# Fitting an antibody to an ASCH domain surface

This site on an ASCH domain-containing protein from Alphaproteobacteria posed a problem of mixed chemistry. Hydrophobic side chains lay among acidic and basic ones, across strands, loops and a short stretch of helix. A binder had to cover the greasy groups without leaving buried charges unpaired. All structures and effects on binding described here were computed, not measured.

Target sequence: MKSGKKDIELRLYDDKRKLIQIGDMIEFANFSDSRNTFCAEVVALHRAADFASLCQKIDCRRAGMESPEELIKVLAEFYPAERQKEFGVVGIEVKREE

Starting antibody Fv: VH: QVQLQESGPELVKPGASVKISCKASGYTLKYYGDSWVKQSNGKSLEWIGIIRSHNGYTNYNQKFKGKATLTVDQASSTAYMQLNSLTSEDSAVYYCVRTELLGKRPIYWGQGTTLTVSS VL: DIVLTQSPSSIYASLGERVTLTCKASQDNNVVVNWFQQKPGKSPKTLIYRNSDLMDGVPSRFSGGGSGQDYSLTISSLEFEDIGIYYCLQTVYYPWTFGGGTRLEIK

Structure prediction before any mutation:
Amino acid sequence: MKSGKKDIELRLYDDKRKLIQIGDMIEFANFSDSRNTFCAEVVALHRAADFASLCQKIDCRRAGMESPEELIKVLAEFYPAERQKEFGVVGIEVKREE
Amino acid sequence: QVQLQESGPELVKPGASVKISCKASGYTLKYYGDSWVKQSNGKSLEWIGIIRSHNGYTNYNQKFKGKATLTVDQASSTAYMQLNSLTSEDSAVYYCVRTELLGKRPIYWGQGTTLTVSS
Amino acid sequence: DIVLTQSPSSIYASLGERVTLTCKASQDNNVVVNWFQQKPGKSPKTLIYRNSDLMDGVPSRFSGGGSGQDYSLTISSLEFEDIGIYYCLQTVYYPWTFGGGTRLEIK
């Protein structure tokens, strides 16, 4: 997050994510140790119909992907196209608390 | 469970400034937003702005930029709103509205501060 | 700015009746709506936050729901203490915006 390489989290815009508000603090688990967490502040919500459309709004490298093609392929494995169509998608832009 | 206590009523002259406080008791929150709301004539509600406790970030309703300045003392769980260059149009009840920012984000209201600007 | 339109502006209902208030957002941004009650001469009291979550101490006869542009507050069985003005508030986007209120009275 501080490096400026990854500061957007990608999710389906499901019922849980529809409750996120700008200014919310979100607690994230460390990938290597789920007990080690950090907090980040929501600064923007980037909505789109699917991840392909989202890539036209945001730089995919901010979400940790090398290219739009990689992003679409990788996320389709976690979020099938019919789920994206049902809920839409969201890029949650955060600023990590120092 | 959280109780918000605002400073008491203010009677001031046009052109003056006033600083209204909002202190939480019973529970101390690490991450909160303190918003301020103006209620005119017991009905019309307007959001003035918000300050976040942990970093001092502010966002103001454009209508109140230059009129209101928000500050916070994190150590005492006290937020402040200063209103400048007062006119009779600033006469209203002002509420602090506190939101926990982590977790389920419940919303608490202060008891209100009546401001009267008399010419 | 998100405009919230509450309807009806006034409700006259009998004790024990089911009462539903509505709050419509001007845009399909799927805002998060909070509901608060204000009795004459008193400060506001939040009843519902996050569309449907009850604040502690709020009676279970109150419920909230909705999504997209359409949100509602329901009182399953009206009680005398429920008289007052009810407002919706959205908190997703700045500036925060309020509905115009619904006045609830008992016949």
């Amino acid at each position: 997050m501080k490096s400026g390489k990854k500061d957007i989290e990608l999710r389906l815009y499901d019922d849980k994510r529809k409750l996120i508000q700008i200014g919310d603090m979100i607690e994230f688990a460390n990938f290597s140790d789920s007990r080690n967490t950090f907090c980040a502040e929501v600064v923007a919500l980037h909505r789109a119909a699917d991840f392909a459309s989202l890539c036209q709004k945001i730089d995919c490298r901010r979400a940790g992907m090398e290219s739009p093609e990689e992003l679409i392929k990788v996320l389709a494995e976690f979020y099938p196209a019919e789920r994206q169509k049902e809920f839409g998608v969201v890029g949650i832009e955060v600023k990590r608390e120092e | 469970q959280v109780q918000l206590q605002e400073s008491g009523p203010e009677l001031v002259k046009p052109g003056a400034s006033v600083k209204i406080s909002c202190k939480a008791s019973g529970y101390t929150l690490k991450y909160y937003g303190d918003s301020w709301v103006k209620q005119s004539n017991g009905k019309s509600l307007e959001w003035i702005g918000i300050i976040r406790s942990h970093n001092g970030y502010t966002n103001y309703n454009q209508k109140f930029k230059g009129k209101a300045t928000l500050t916070v003392d994190q150590a005492s769980s006290t937020a402040y709103m200063q209103l400048n260059s007062l006119t009779s149009e600033d006469s209203a009840v002002y509420y602090c509205v506190r939101t926990e920012l982590l977790g389920k984000r419940p919303i608490y209201w202060g008891q209100g501060t009546t401001l009267t600007v008399s010419s | 700015d998100i405009v919230l339109t509450q309807s009806p502006s006034s409700i006259y209902a009998s004790l024990g009746e089911r009462v539903t208030l509505t709050c419509k957002a001007s845009q399909d941004n799927n805002v998060v709506v909070n509901w608060f009650q204000q009795k004459p001469g008193k400060s506001p009291k939040t009843l519902i936050y996050r569309n449907s979550d009850l604040m502690d101490g709020v009676p279970s006869r109150f419920s909230g729901g909705g999504s997209g542009q359409d949100y509602s507050l329901t009182i399953s069985s009206l009680e005398f203490e429920d008289i007052g003005i009810y407002y919706c508030l959205q908190t997703v986007y700045y500036p925060w915006t309020f509905g115009g209120g619904t006045r609830l009275e008992i016949k």

Residues are numbered sequentially along each chain, not by an antibody convention. Each candidate was made from the best design so far and compared with it.

## The light-chain rim and the heavy-chain contacts with target E41

The first candidate carried light-chain R50D, reversing the charge of a CDR-L2 residue that lay against target L19. Predicted affinity was essentially unchanged, and the mutation was not kept. The aspartate only grazed L19, while heavy-chain R105 traded a hydrogen bond to the target L19 backbone for one to target Q21. The original packing probably contributed little.

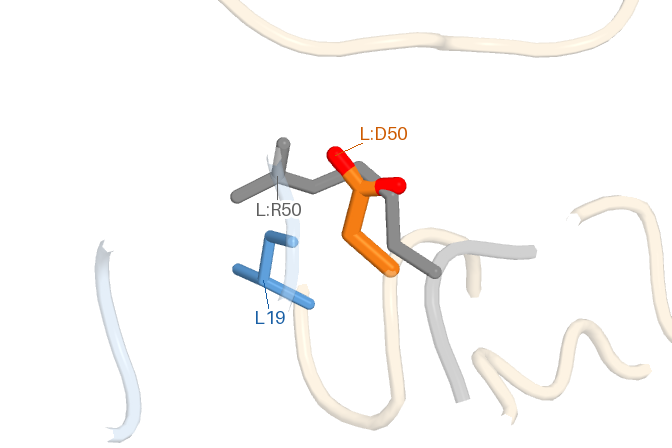
Light-chain R50D beside target L19, with the old side chain in gray, the new one in orange and target residues in blue. Dashes in these pictures mark polar contacts in a single prediction; a bond that most other predictions lack is treated as absent in the text.

Light-chain T91L replaced a CDR-L3 threonine that just reached target Q21. With predicted affinity about level, the starting design stayed. Leucine made the same marginal contact, so its added hydrophobic surface apparently went unused.

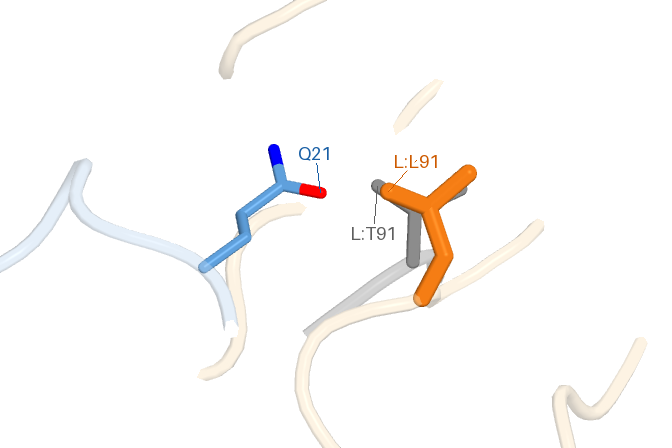
Light-chain T91L near target Q21.

Heavy-chain R52W was paired with light-chain R50L. The former arginine, in CDR-H2, rested on target G23 and formed a salt bridge with target E41; the latter touched target L19. Predicted affinity decreased, and the pair was dropped. No reliable binding pose emerged. Losing the salt bridge was a plausible cause, though this candidate did not separate the mutations.

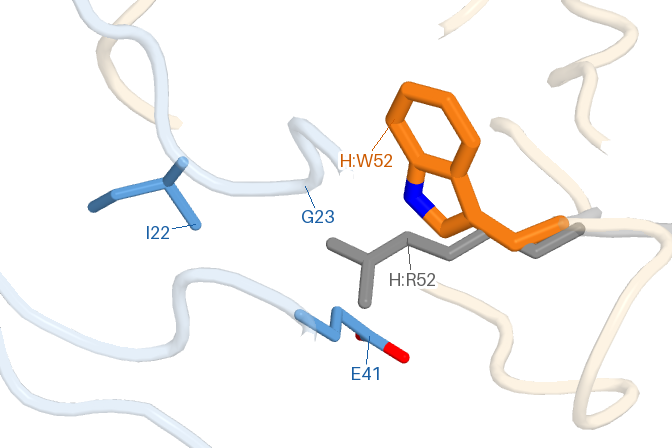
Heavy-chain R52W, overlaid on the earlier design's pose, with target I22, G23 and E41.

Light-chain N30Y and Y93N changed a CDR-L1 asparagine lying against target K18 and a CDR-L3 tyrosine that brushed target R47. They left predicted affinity about the same and were not retained. The new tyrosine packed against R47 and hydrogen-bonded to it, while the new asparagine had no lasting contact. Gains and losses may have cancelled.

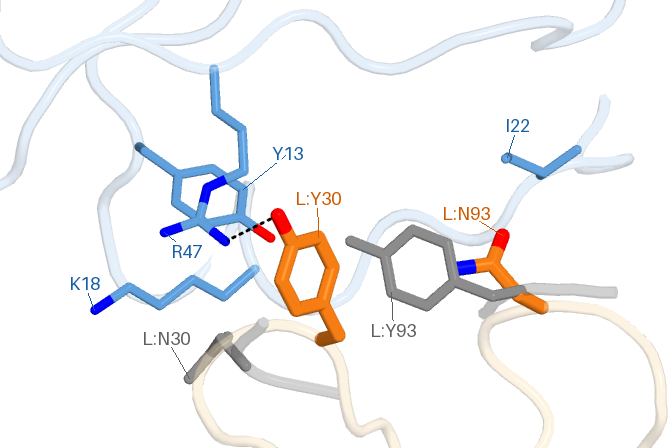
Light-chain N30Y and Y93N with target Y13, K18, I22 and R47.

In CDR-L2, light-chain R50I and N51D altered the arginine resting on target L19 and a neighbor that skimmed it. The result was a decrease in predicted affinity, so both were discarded. The complex could not be modelled confidently, leaving no contacts to explain the loss or assign it to either mutation.

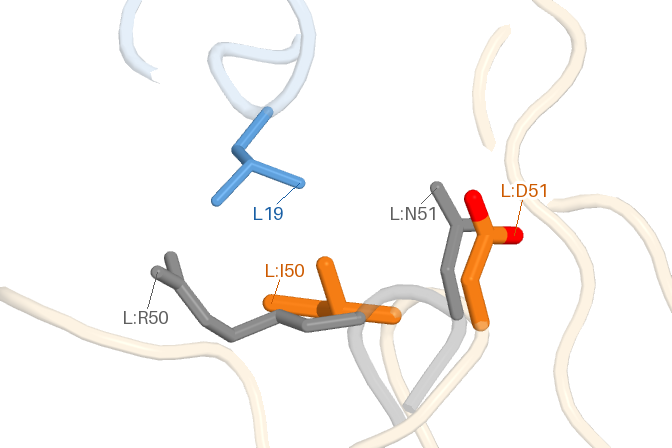
Light-chain R50I and N51D beside target L19.

Light-chain Y94K put a positive charge at a CDR-L3 position without a stable target contact. Predicted affinity held steady, and tyrosine was retained. Lysine found no partner either, suggesting that the position mattered little in this pose.

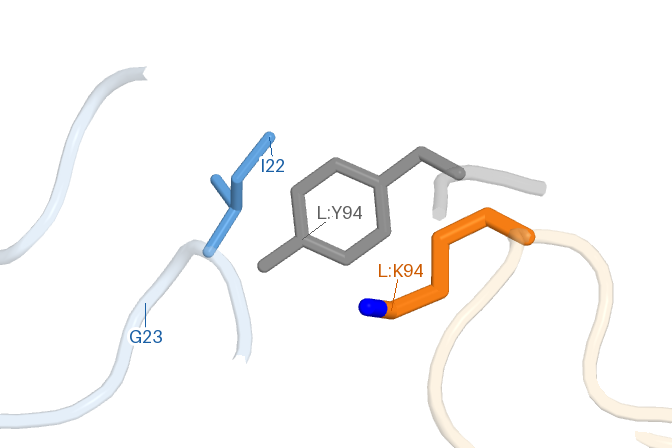
Light-chain Y94K with target I22 and G23.

Heavy-chain R52Y changed only the arginine that touched target G23 and paired with target E41. Predicted affinity decreased, and the candidate was set aside. Its pose was uncertain. Both aromatic replacements had now accompanied losses, consistent with the target carboxylate needing a flexible, positively charged partner.

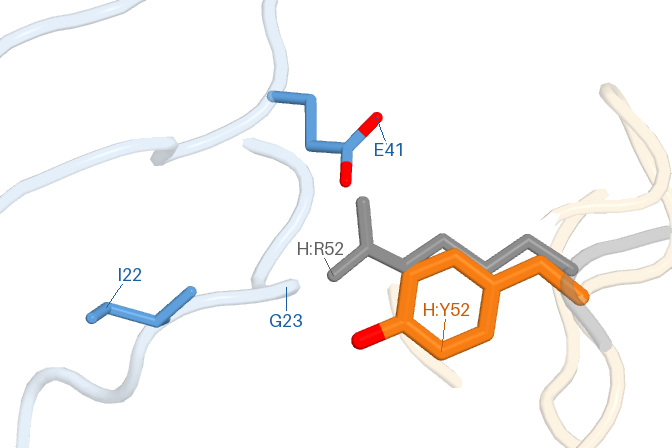
Heavy-chain R52Y with target I22, G23 and E41.

Light-chain N51F enlarged the asparagine at the edge of target L19. It made no appreciable difference to predicted affinity and was not adopted. Phenylalanine formed no persistent contact, so the ring apparently had nothing to cover. Elsewhere, heavy-chain Y31 lost its hydrogen bond to target E97.

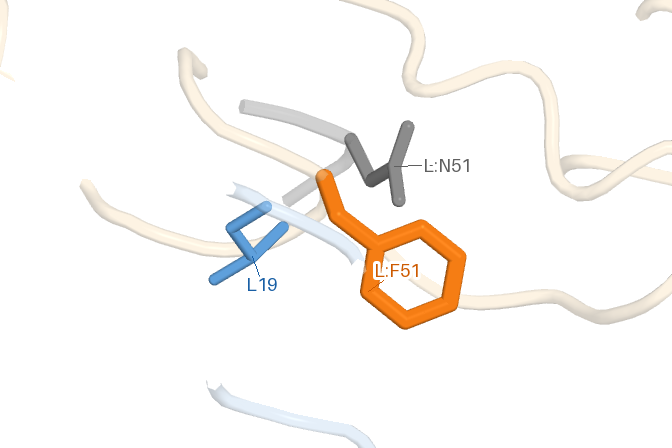
Light-chain N51F near target L19.

Heavy-chain Y31K and H54K introduced lysines near the target's glutamates. Y31, in CDR-H1, covered target M25, C39 and E97 and hydrogen-bonded to E97; H54, in CDR-H2, touched target M25 and hydrogen-bonded to target E41. Together the mutations decreased predicted affinity, and neither was kept. No dependable pose was obtained. Complementary charge probably could not replace the packing of one or both rings.

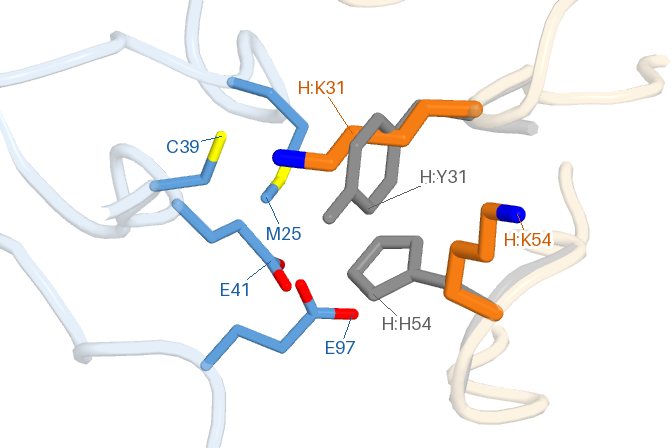
Heavy-chain Y31K and H54K, overlaid on the earlier design's pose, with target M25, C39, E41 and E97.

## CDR-L1, CDR-L3 and the target loop around I22

Light-chain D28Y replaced a CDR-L1 aspartate that had no consistent contact with the target. Predicted affinity increased greatly, making this the best design so far. The tyrosine had no consistent contact either. However, light-chain V92 gained a backbone-to-backbone hydrogen bond with target I22, and light-chain Y93 settled against that same isoleucine. Heavy-chain R105 lost its bond to the target L19 backbone. The benefit seemed indirect, perhaps from a change in how the light chain sat, but the contacts did not reveal how the mutation caused it.

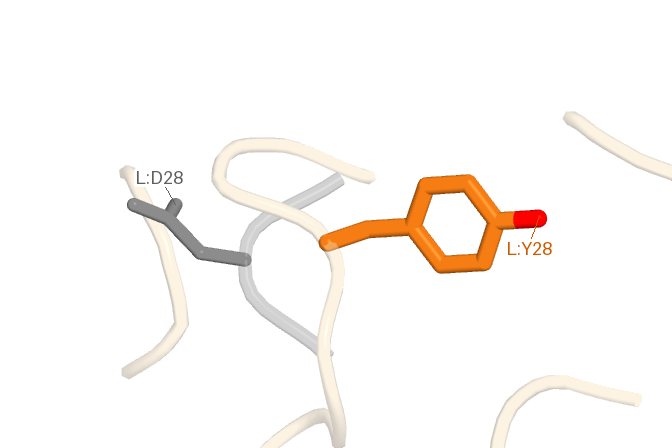
Light-chain D28Y, with no target residue close enough to be drawn.

On that background came light-chain T91D and V92N. T91 now hydrogen-bonded to target Q21, while V92 packed against Q21 and made the backbone bond to target I22. Predicted affinity decreased, so the pair was dropped. Both new residues preserved their Q21 contacts, but the backbone bond and the packing of light-chain Y93 on I22 disappeared. Other contacts shifted, including a regained bond from heavy-chain H54 to target E41. A looser light-chain hold on I22 was the likely cost, although neither mutation could be singled out.

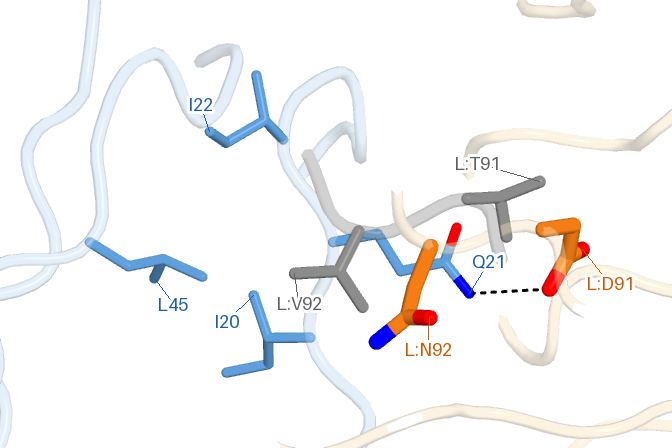
Light-chain T91D and V92N with target I20, Q21, I22 and L45.

Light-chain Y94H revisited a tyrosine that by now lay against target I22. This candidate showed a decrease in predicted affinity and went no further. Histidine scarcely reached I22, although heavy-chain H54 gained packing on target M25. The smaller, more polar ring probably covered the isoleucine less well. Lysine had been tolerated here earlier, when there was no steady contact to lose.

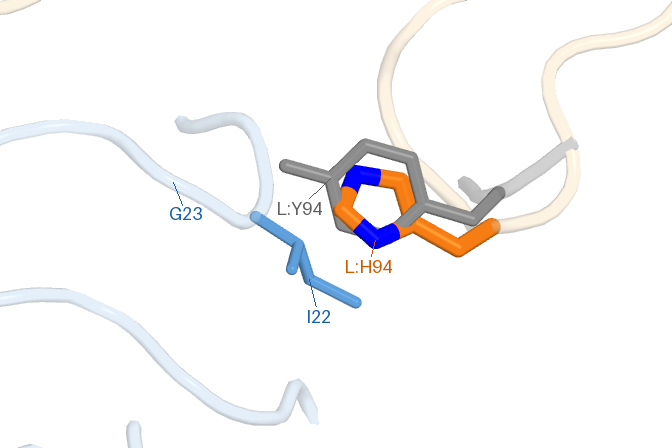
Light-chain Y94H with target I22 and G23.

## The heavy chain over target D24 and M25

Heavy-chain H54Y and L102M were introduced together. At this stage H54 only brushed target M25, E41 and E97, while L102, in CDR-H3, rested on M25. Predicted affinity increased, and both mutations joined light-chain D28Y in the best design so far. Tyrosine packed against target M25 and E97, and methionine spanned target M25 and C39, while heavy-chain L101 lost its packing on M25. A larger ring and a flexible thioether plausibly covered this sulfur-rich patch more fully, though their separate contributions were unknown.

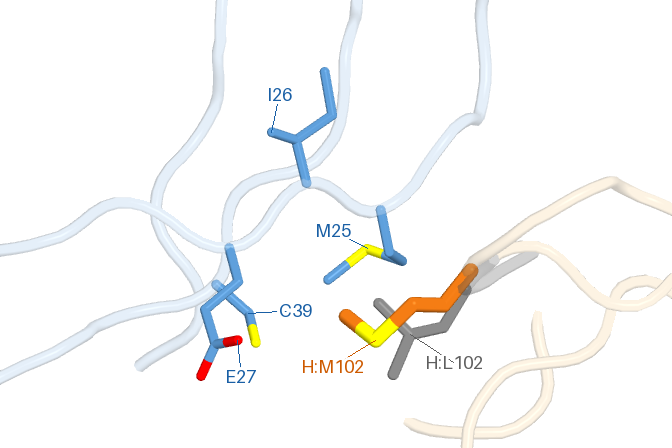
Heavy-chain L102M with target M25, I26, E27 and C39.

Also in CDR-H3, heavy-chain L101F and R105I replaced a leucine whose backbone hydrogen-bonded to that of target M25 and an arginine that touched target Q21 and formed a salt bridge with target D24. A large decrease in predicted affinity followed, and both were rejected. The antibody could not be placed with confidence. Isoleucine could not pair with the aspartate, and phenylalanine may have crowded the backbone contact; either could have contributed.

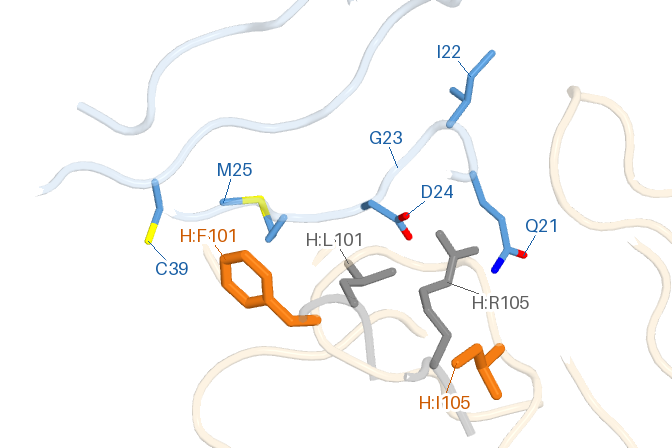
Heavy-chain L101F and R105I, overlaid on the earlier design's pose, with target Q21, I22, G23, D24, M25 and C39.

## The interface edges near target K18 and K95

Heavy-chain Y57N changed a CDR-H2 tyrosine with no stable contact, and light-chain V31H changed a CDR-L1 valine that grazed target K18. The combination increased predicted affinity and was carried forward. Histidine packed against target Y13 and K18 and hydrogen-bonded to target R47, whereas asparagine only skimmed target K95. Heavy-chain R52 lost its contacts with target G23, and light-chain N30 its packing on target Y13. A polar ring seemed suited to this aromatic and basic patch, but neither mutation was tested alone.

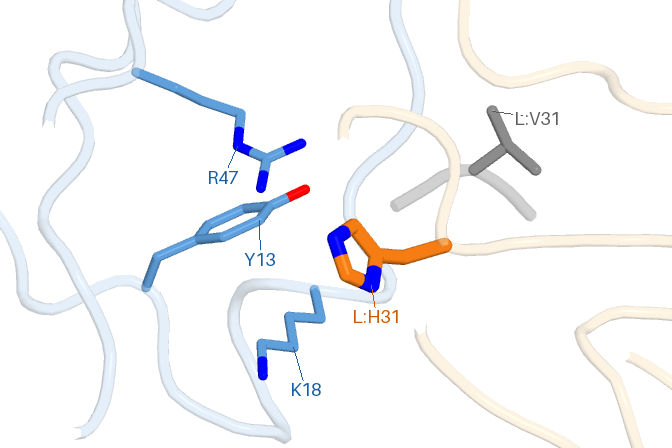
Light-chain V31H with target Y13, K18 and R47.

## The whole interface

The best design overall combined light-chain D28Y and V31H with heavy-chain H54Y, Y57N and L102M. Its predicted affinity had increased greatly over the start, and its interface was modelled with confidence.

Final design: VH: QVQLQESGPELVKPGASVKISCKASGYTLKYYGDSWVKQSNGKSLEWIGIIRSYNGNTNYNQKFKGKATLTVDQASSTAYMQLNSLTSEDSAVYYCVRTELMGKRPIYWGQGTTLTVSS VL: DIVLTQSPSSIYASLGERVTLTCKASQYNNHVVNWFQQKPGKSPKTLIYRNSDLMDGVPSRFSGGGSGQDYSLTISSLEFEDIGIYYCLQTVYYPWTFGGGTRLEIK

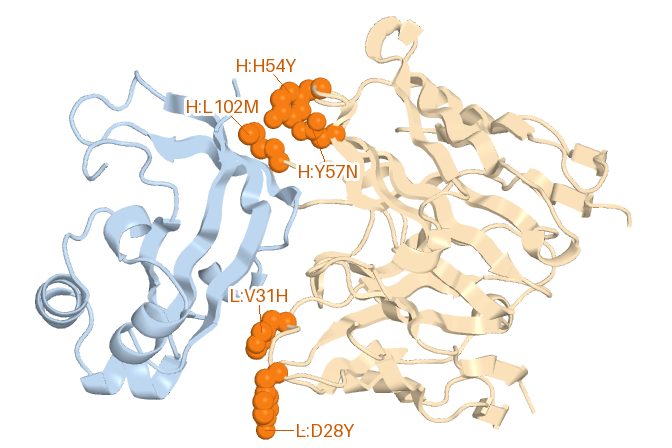
The whole final complex, with the target in pale blue, the binder in pale orange and side chains that differ from the start as orange spheres.

On the heavy chain, the predictions favored positive partners for the target's acids: R52 for target E41 and R105 for target D24, with K30 also pairing with target E97. They favored rings at heavy-chain 31 and 54 and a flexible hydrophobic residue at 102 over the target M25 and C39 patch, beside the backbone bond from heavy-chain L101 to target M25.

On the light chain, the favored arrangement held target Q21 and I22 with a small hydrogen-bonding residue at 91, valine at 92 and tyrosines at 93 and 94. Light-chain H31 supplied a polar ring for target Y13, K18 and R47. Tyrosine at light-chain 28 gave the clearest single gain, although its only contact in the final model was a backbone hydrogen bond to target R47.

The predictions argued against aromatics at heavy-chain 52 and against a smaller ring at light-chain 94 once it covered target I22. On the less specific evidence of paired mutations, they also disfavored lysines at heavy-chain 31 and 54, polar substitutions across light-chain 91 and 92, light-chain R50I with N51D, and added bulk at heavy-chain 101 combined with loss of the charge at 105.